# Side-chain swaps in a nanobody against a DUF3168 protein

The target was a DUF3168 domain-containing protein, or possibly one domain of it. The site comprised two helical stretches and neighboring loops, mixing charged and polar side chains with small or hydrophobic ones. All structures and binding effects here were computed, so they are plausible estimates and not measurements.

Target: MFPYAPKVVRDYLAAQTGIRVSGDVPTNRPNPLITVSSVPIGPELEGVKQRILSKRRLIIQCWNTSEVTAGELAEQVRDLLLQAPYEHIGIRRVNIVGEPAKWNEPVTGSPRFQLTVDVLLRAT

Starting nanobody: QVQLVESGGGLVQAGGSLRLSCAASGSSISNYNMGWYRQAPGKQREVVATSASTGFTYYADSVKGRFTISRDNDKNTVDLQMNNLKPEDTADYYCRASIFLRGGRRLIYWGQGTQVTVSS

This is the structural model for those sequences.
């Protein structure tokens, strides 16, 4: 059985940063905040690999009070995710698909950076 | 710059309790993210619980409700109260301190570990 990838990554990032990590943006959005959500990808792997490995694509958004602090948070998250295979038994690989980039929230202009990663998970 | 010494490990029967303690020296832990990690034989090290300098606490799902992390910045200690222990909790337990520097670089300090064995 494969663990739910967004939860695995949320838990890992919360443990390493001490910052709130969620799937949705809370009504009273705190700063700093990290969100982790999944994006649909193409057909699953076939054969034996489907039973032992799972590849999932995640969108990660980092908010803070300024562009500089949101960007710093995104770079910290990027580095933590690249280290995850060495620190988390269920994470076999992380690939950065989209590097951290400024994506201010369109309605409020709130400072936000976004990155996109593929995570390869081991079956439990 | 930070030295960490764990204590409190030992042998305990399933259902029992242990309290691990981590004494820090060299610097105050008040600005550090503190954590307990464990490594069972033949497995990778995994996070058990963390206590952030912000007051945020995190627990792995496998220990939530059974383990409690507590920090005392005045005594410079971080403890892990482990209740309702299971054989699956058998591992070497390590204290870790980490801090993010400007530019996103992270400093990490580890203790030498303390062994916990839970017999059935």
């Amino acid at each position: 059985m494969f663990p739910y990838a967004p939860k695995v990554v949320r838990d890992y990032l919360a443990a390493q940063t001490g910052i709130r990590v969620s799937g949705d943006v809370p009504t009273n959005r705190p700063n700093p905040l990290i969100t982790v959500s999944s994006v649909p990808i193409g057909p699953e792997l076939e054969g034996v690999k489907q039973r032992i490995l799972s590849k999932r694509r995640l969108i990660i958004q980092c908010w803070n009070t300024s562009e500089v602090t949101a960007g710093e948070l995104a770079e910290q998250v990027r580095d933590l995710l690249l280290q995850a295979p060495y620190e988390h038994i269920g994470i076999r690989r992380v690939n950065i698909v989209g590097e951290p980039a400024k994506w201010n929230e369109p309605v409020t202009g709130s400072p936000r950076f976004q990155l996109t990663v593929d995570v390869l998970l081991r079956a439990t | 710059q930070v030295q960490l010494v764990e204590s409190g490990g030992g042998l305990v029967q399933a259902g029992g309790s242990l309290r691990l303690s981590c004494a820090a020296s060299g610097s105050s832990i008040s600005n550090y993210n503190m954590g307990w990690y464990r490594q069972a034989p033949g497995k990778q090290r995994e996070v058990v619980a963390t206590s952030a300098s912000t007051g945020f606490t995190y627990y792995a799902d496998s220990v939530k409700g059974r383990f409690t992390i507590s920090r005392d910045n005045d005594k410079n200690t971080v403890d892990l109260q482990m209740n309702n222990l299971k054989p699956e909790d058998t591992a070497d337990y390590y204290c870790r301190a980490s801090i993010f520097l400007r530019g996103g670089r992270r400093l990490i300090y580890w203790g030498q570990g303390t062994q916990v064995t839970v017999s059935s």

Numbering runs sequentially along each chain, not by an antibody scheme. Swaps were made in the nanobody's binding loops (CDRs), and each mutant was built from and compared with the best design so far, called the reference.

## 1. Arg96 to Gly

In CDR3, Arg96 hydrogen-bonded to target Gln16 and formed a salt bridge with Glu87. Replacing it with Gly raised predicted affinity, and this mutant became the reference. Gly96 made no steady contact, but binder Arg106 gained hydrogen bonds to target Asp79 and Gln83. Both arginines had engaged Gln16 and Glu87, so removing one may have eased crowding in this pose.

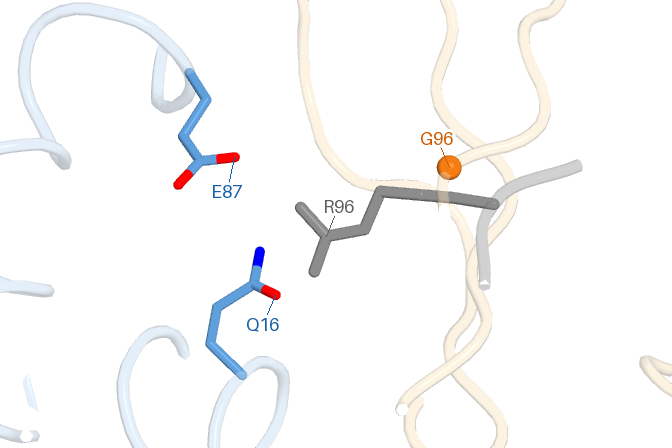
Arg96 to Gly near target Gln16 and Glu87, with the old side chain gray, the new one orange and target residues blue. The close-ups each come from a single predicted structure, whose polar contacts are dashed; the description keeps to bonds found in a majority of the models.

## 2. Ala52 to Lys

Ala52, in CDR2, only grazed target Gly18. The swap to Lys was computed to be strongly unfavorable. No reliable pose emerged, perhaps because a long, charged side chain had no room against the target loop.

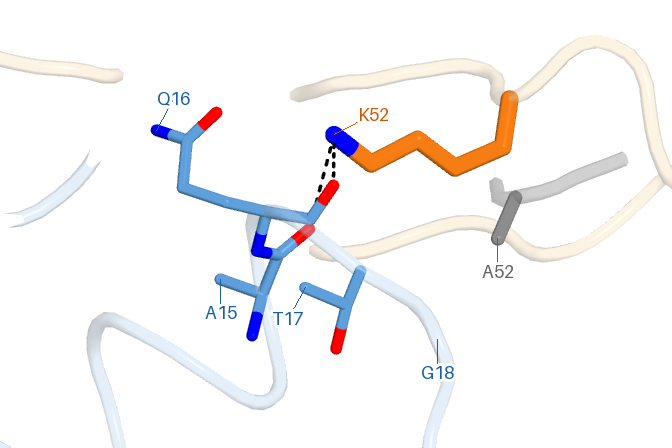
Ala52 to Lys beside target residues Ala15 through Gly18.

## 3. Phe100 to Trp, Gly103 to Gln, Arg105 to Lys

Within CDR3, Phe100 packed against target Gln76 and Leu80, while Gly103 brushed Glu75 and Arg105 brushed Asp79. Predicted affinity was much lower for the triple mutant. It could not be placed with confidence; added bulk may have disturbed the loop, but no swap could be singled out.

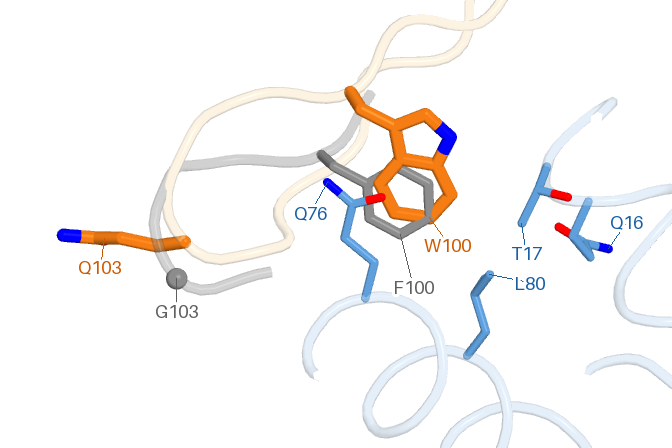
Phe100 to Trp and Gly103 to Gln, with target Gln16, Thr17, Gln76 and Leu80.

## 4. Tyr58 to Ile

The ring of CDR2 Tyr58 lay on target Asp11 and Ala15. The calculation strongly disfavored Ile here. The pose became uncertain, suggesting that a branched side chain was a poor substitute for a flat ring on this helix.

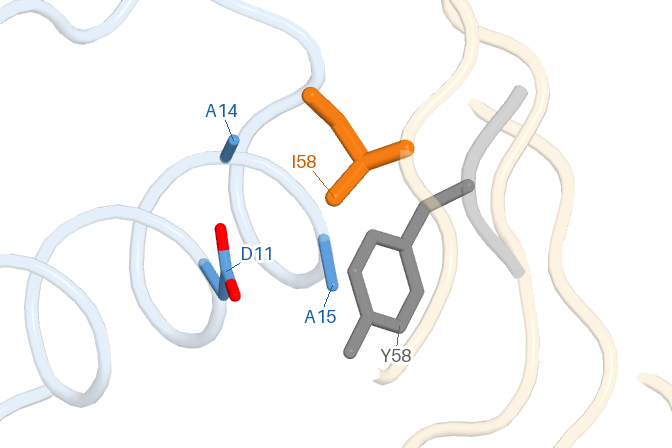
Tyr58 to Ile, with target Asp11, Ala14 and Ala15.

## 5. Phe56 to Val, Phe100 to Tyr, Gly104 to Tyr

CDR2 Phe56 covered target Ala14 and Gly18. In CDR3, Phe100 rested on Gln76 and Leu80, and Gly104 lightly touched Glu75, Gln76 and Asp79. Together the swaps gave far lower predicted affinity. With no dependable pose, lost packing at 56 could not be separated from possible crowding in CDR3.

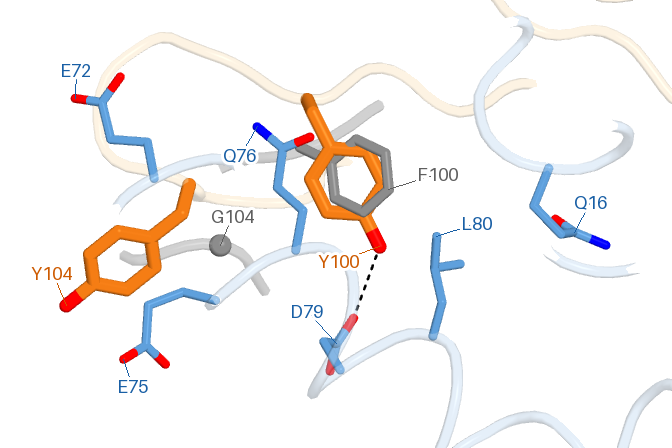
Phe100 to Tyr and Gly104 to Tyr near target Glu75, Gln76, Asp79 and Leu80.

## 6. Arg106 to Asn

CDR3 Arg106 hydrogen-bonded to target Gln16 and Gln83, and through a backbone bond to Asp79. It also packed on Leu80 and Gln83 and paired with Glu87. Asn was computed to be highly unfavorable, and no convincing pose remained. A short, neutral amide probably could not replace arginine's reach and charge.

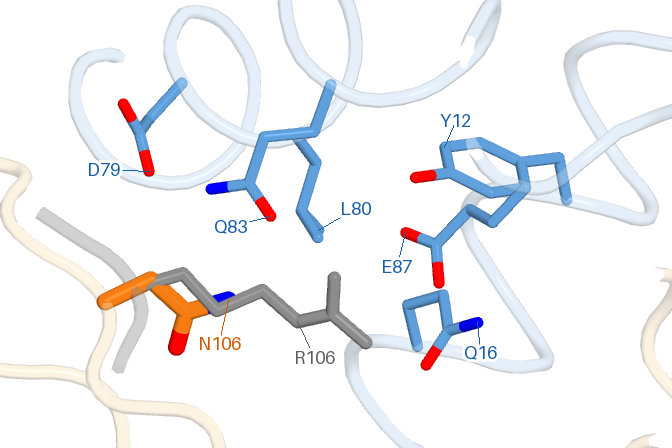
Arg106 to Asn, overlaid on the reference pose, with target Gln16, Asp79, Leu80, Gln83 and Glu87.

## 7. Asn33 to Val

Asn33, in CDR1, hydrogen-bonded to the backbone of target Gln16. The calculation favored Val, which was carried into the reference alongside Gly96. Val33 only skimmed Ala15 and Gln16, and binder Asp61 lost its salt bridge with target Lys7, so the contacts did not explain the gain.

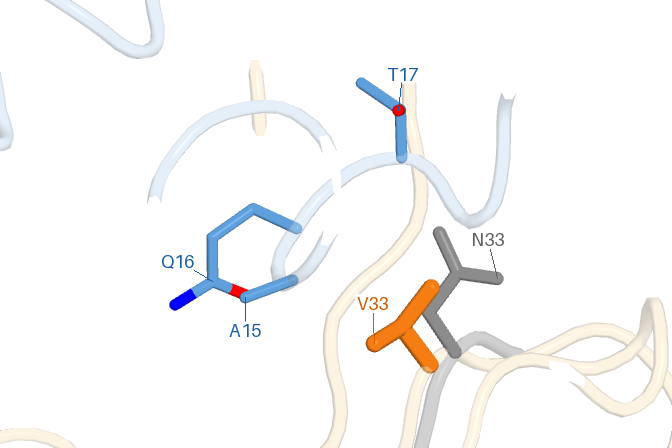
Asn33 to Val beside target Ala15, Gln16 and Thr17.

## 8. Gly96 to Arg

CDR3 Gly96 had no lasting contact with the target. Restoring Arg, now with Val33 present, lowered predicted affinity. Arg96 recovered its bonds to target Gln16 and Glu87, but binder Arg106 lost those to Asp79 and Gln83, and framework Val47 lost a backbone bond to Glu87. The arginines again seemed to compete in this pose.

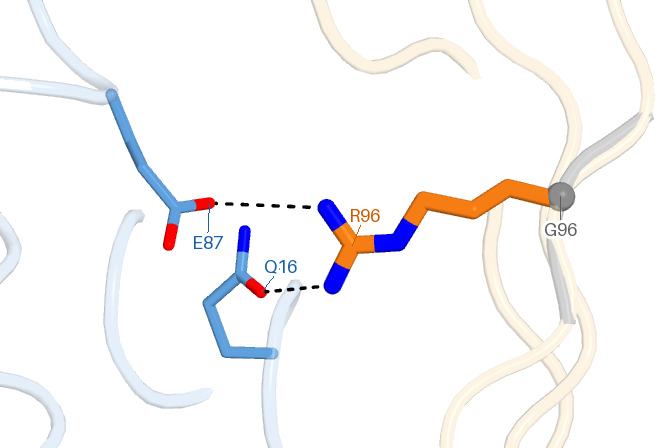
Gly96 to Arg near target Gln16 and Glu87, with the reference overlaid on the new pose.

## 9. Ala52 to Gly, Gly96 to Arg, Gly104 to Ser

Ala52 grazed target Gly18, Gly96 had no steady partner, and Gly104 sat lightly against Glu72, Glu75, Gln76 and Asp79. The combination was computed to be favorable, and all three swaps entered the reference.

The pose shifted. Gly52 still only brushed Gly18, Ser104 packed on Glu75, and Arg96 bonded to Gln16 without pairing with Glu87. Binder Val33 settled onto target Thr17 and Gly18, while several framework hydrogen bonds disappeared. Since Arg96 alone had been disfavored, one or both accompanying swaps probably allowed a fit that accommodated it.

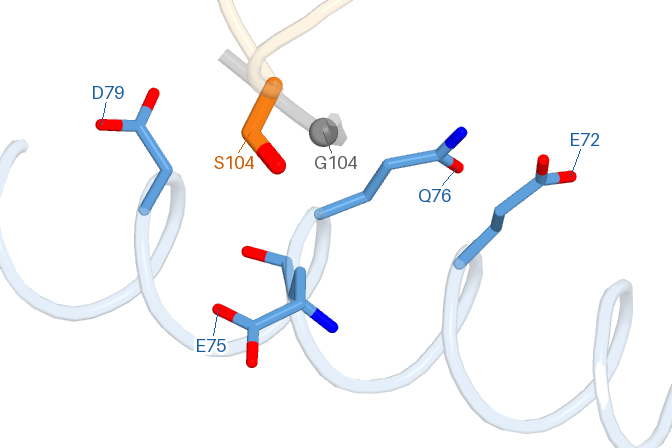
Gly104 to Ser, with target Glu72, Glu75, Gln76 and Asp79.

## 10. Gly52 to Ser

CDR2 Gly52 made only slight contact with target Gly18. With Ser, predicted affinity fell sharply. Ser52 packed on Gly18 and hydrogen-bonded to its backbone, but binder Val33 lost its own contact there. Even a small side chain may have obstructed the close approach, at a cost the new bond did not repay.

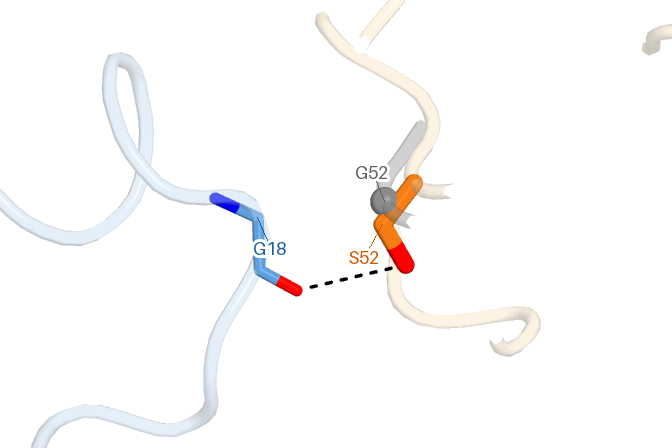
Gly52 to Ser beside target Gly18.

## 11. Tyr58 to Ile

In the current reference, Tyr58 spanned target Asp11, Ala14 and Ala15. Ile was disfavored by the calculation, though less severely than in mutant 4. It packed on Ala14 and Gly18 instead; binder Phe56 lost Gly18, and binder Thr50 lost its hydrogen bond to the Ala15 backbone. The branched side chain apparently unsettled its CDR2 neighbors.

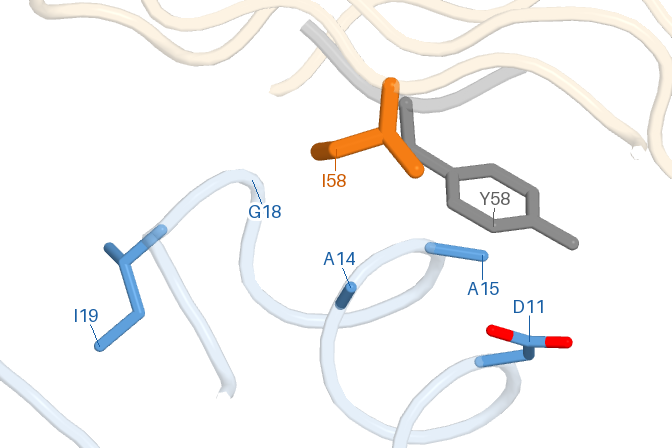
Tyr58 to Ile, with target Asp11, Ala14, Ala15, Gly18 and Ile19.

## 12. Phe56 to Glu, Phe100 to Met, Arg106 to Phe

Phe56 lay across target Gly18, Ile19 and Arg20, and Phe100 across Gln76 and Leu80. Arg106 engaged Gln16, Leu80 and Glu87. This mutant had much lower predicted affinity. Glu56 kept only Arg20, Met100 only Gln76, and Phe106 only Leu80. Reduced packing and the loss of Arg106's polar bonds plausibly contributed, in unknown shares.

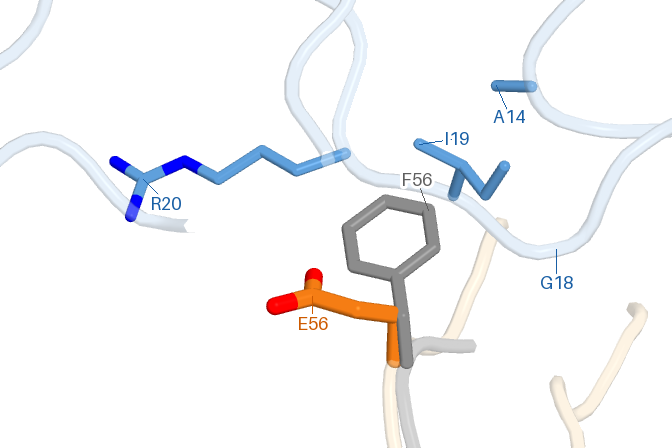
Phe56 to Glu, with target Ala14, Gly18, Ile19 and Arg20.

## 13. Gly52 to Thr, Thr54 to Phe, Tyr58 to Gly

In CDR2, Gly52 and Thr54 both skimmed target Gly18, while Tyr58 covered Asp11, Ala14 and Ala15. The calculation heavily disfavored the set and found no trustworthy pose. Crowding near Gly18 and removal of the ring at 58 were both possible causes.

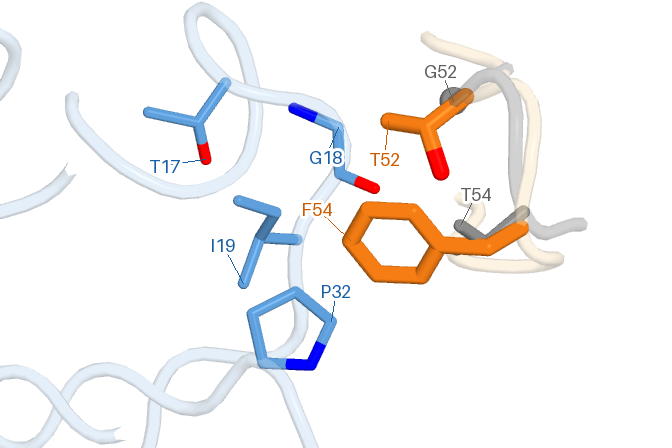
Thr54 to Phe and Gly52 to Thr, overlaid on the reference pose, with target Thr17, Gly18, Ile19 and Pro32.

## 14. Tyr58 to Phe

Tyr58 rested on target Asp11, Ala14 and Ala15. Predicted affinity was essentially unchanged with Phe, and the reference was retained. Phe58 packed on the same residues, suggesting that the hydroxyl added little.

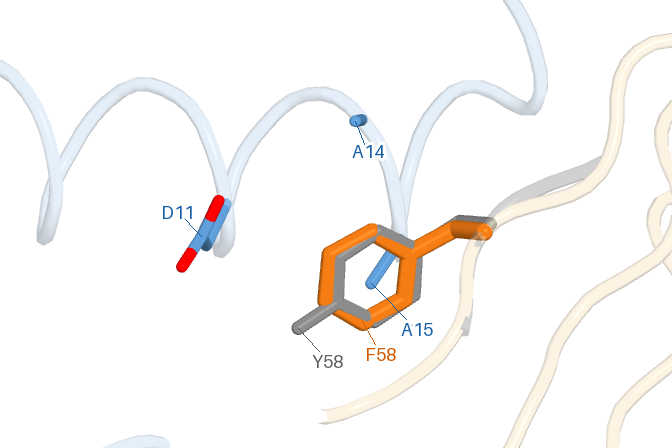
Tyr58 to Phe over target Asp11, Ala14 and Ala15.

## 15. Tyr58 to His

Tyr58, on the same target patch, was next swapped for His. The change was computed to be about neutral and was not kept. His58 preserved the ring's contacts; binder Thr50 lost its bond to target Ala15, while binder Ser104 gained packing on Asp79. A smaller, more polar ring seemed sufficient.

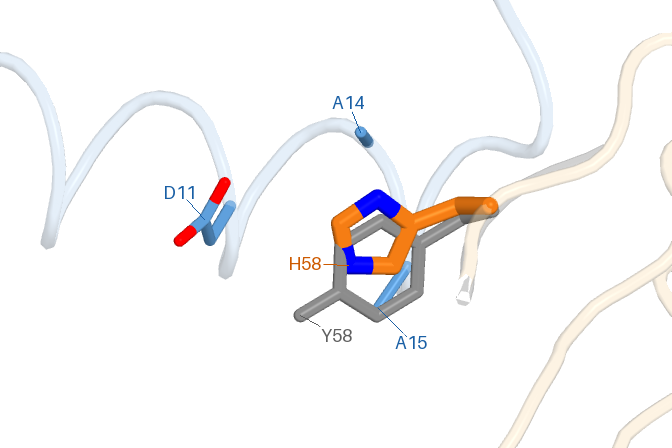
Tyr58 to His over target Asp11, Ala14 and Ala15.

## 16. Phe56 to Asp, Tyr58 to Lys, Arg96 to Ser

Phe56 packed on target Gly18 through Arg20, Tyr58 on Asp11, Ala14 and Ala15, and Arg96 bonded to Gln16. The swaps were jointly computed to be very unfavorable. No credible pose formed, although the new charges might have complemented Arg20 and Asp11. Losing both rings was a likely cause, but it was not isolated.

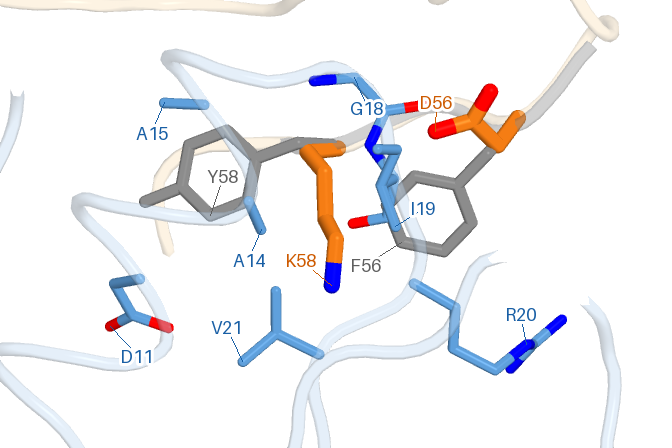
Tyr58 to Lys and Phe56 to Asp, overlaid on the reference pose, near target Asp11, Ala15, Gly18 and Arg20.

## The final design and the target's preferences

Mutant 9 was the best overall, with a confidently modelled interface and far higher predicted affinity than the start. Its net swaps were Asn33 to Val, Ala52 to Gly and Gly104 to Ser.

Final nanobody: QVQLVESGGGLVQAGGSLRLSCAASGSSISNYVMGWYRQAPGKQREVVATSGSTGFTYYADSVKGRFTISRDNDKNTVDLQMNNLKPEDTADYYCRASIFLRGSRRLIYWGQGTQVTVSS

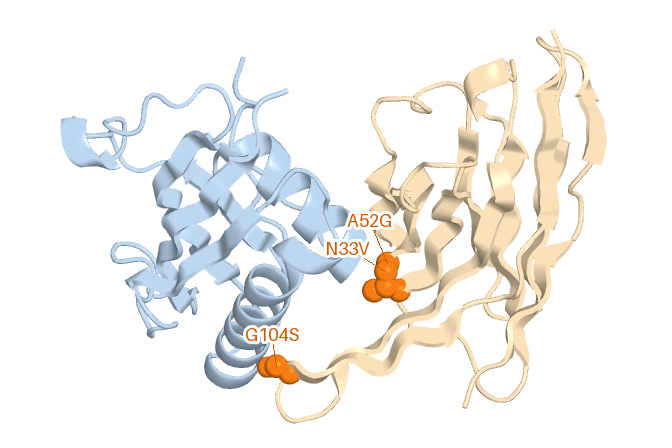
The final complex, with the target pale blue, the binder pale orange and side chains differing from the start as orange spheres.

The predictions favored a flat ring at binder position 58 (Tyr, Phe or His) over target Asp11, Ala14 and Ala15, and Arg106 reaching Gln16, Leu80 and Glu87. They also favored Val33 and minimal bulk at 52, beside the target's Gly18 loop. Phe56 on that loop and Phe100 on Gln76 and Leu80 appeared worth keeping, though they were changed only in combinations. Arg96 depended on context, being favored only in the company of Gly52 and Ser104.

The calculations argued against Ile58, Asn106, and Ser or Lys at 52. More tentatively, they discouraged bulkier residues around positions 100 to 104 and charged replacements for the CDR2 rings. Close fit appeared to matter more than an added hydrogen bond.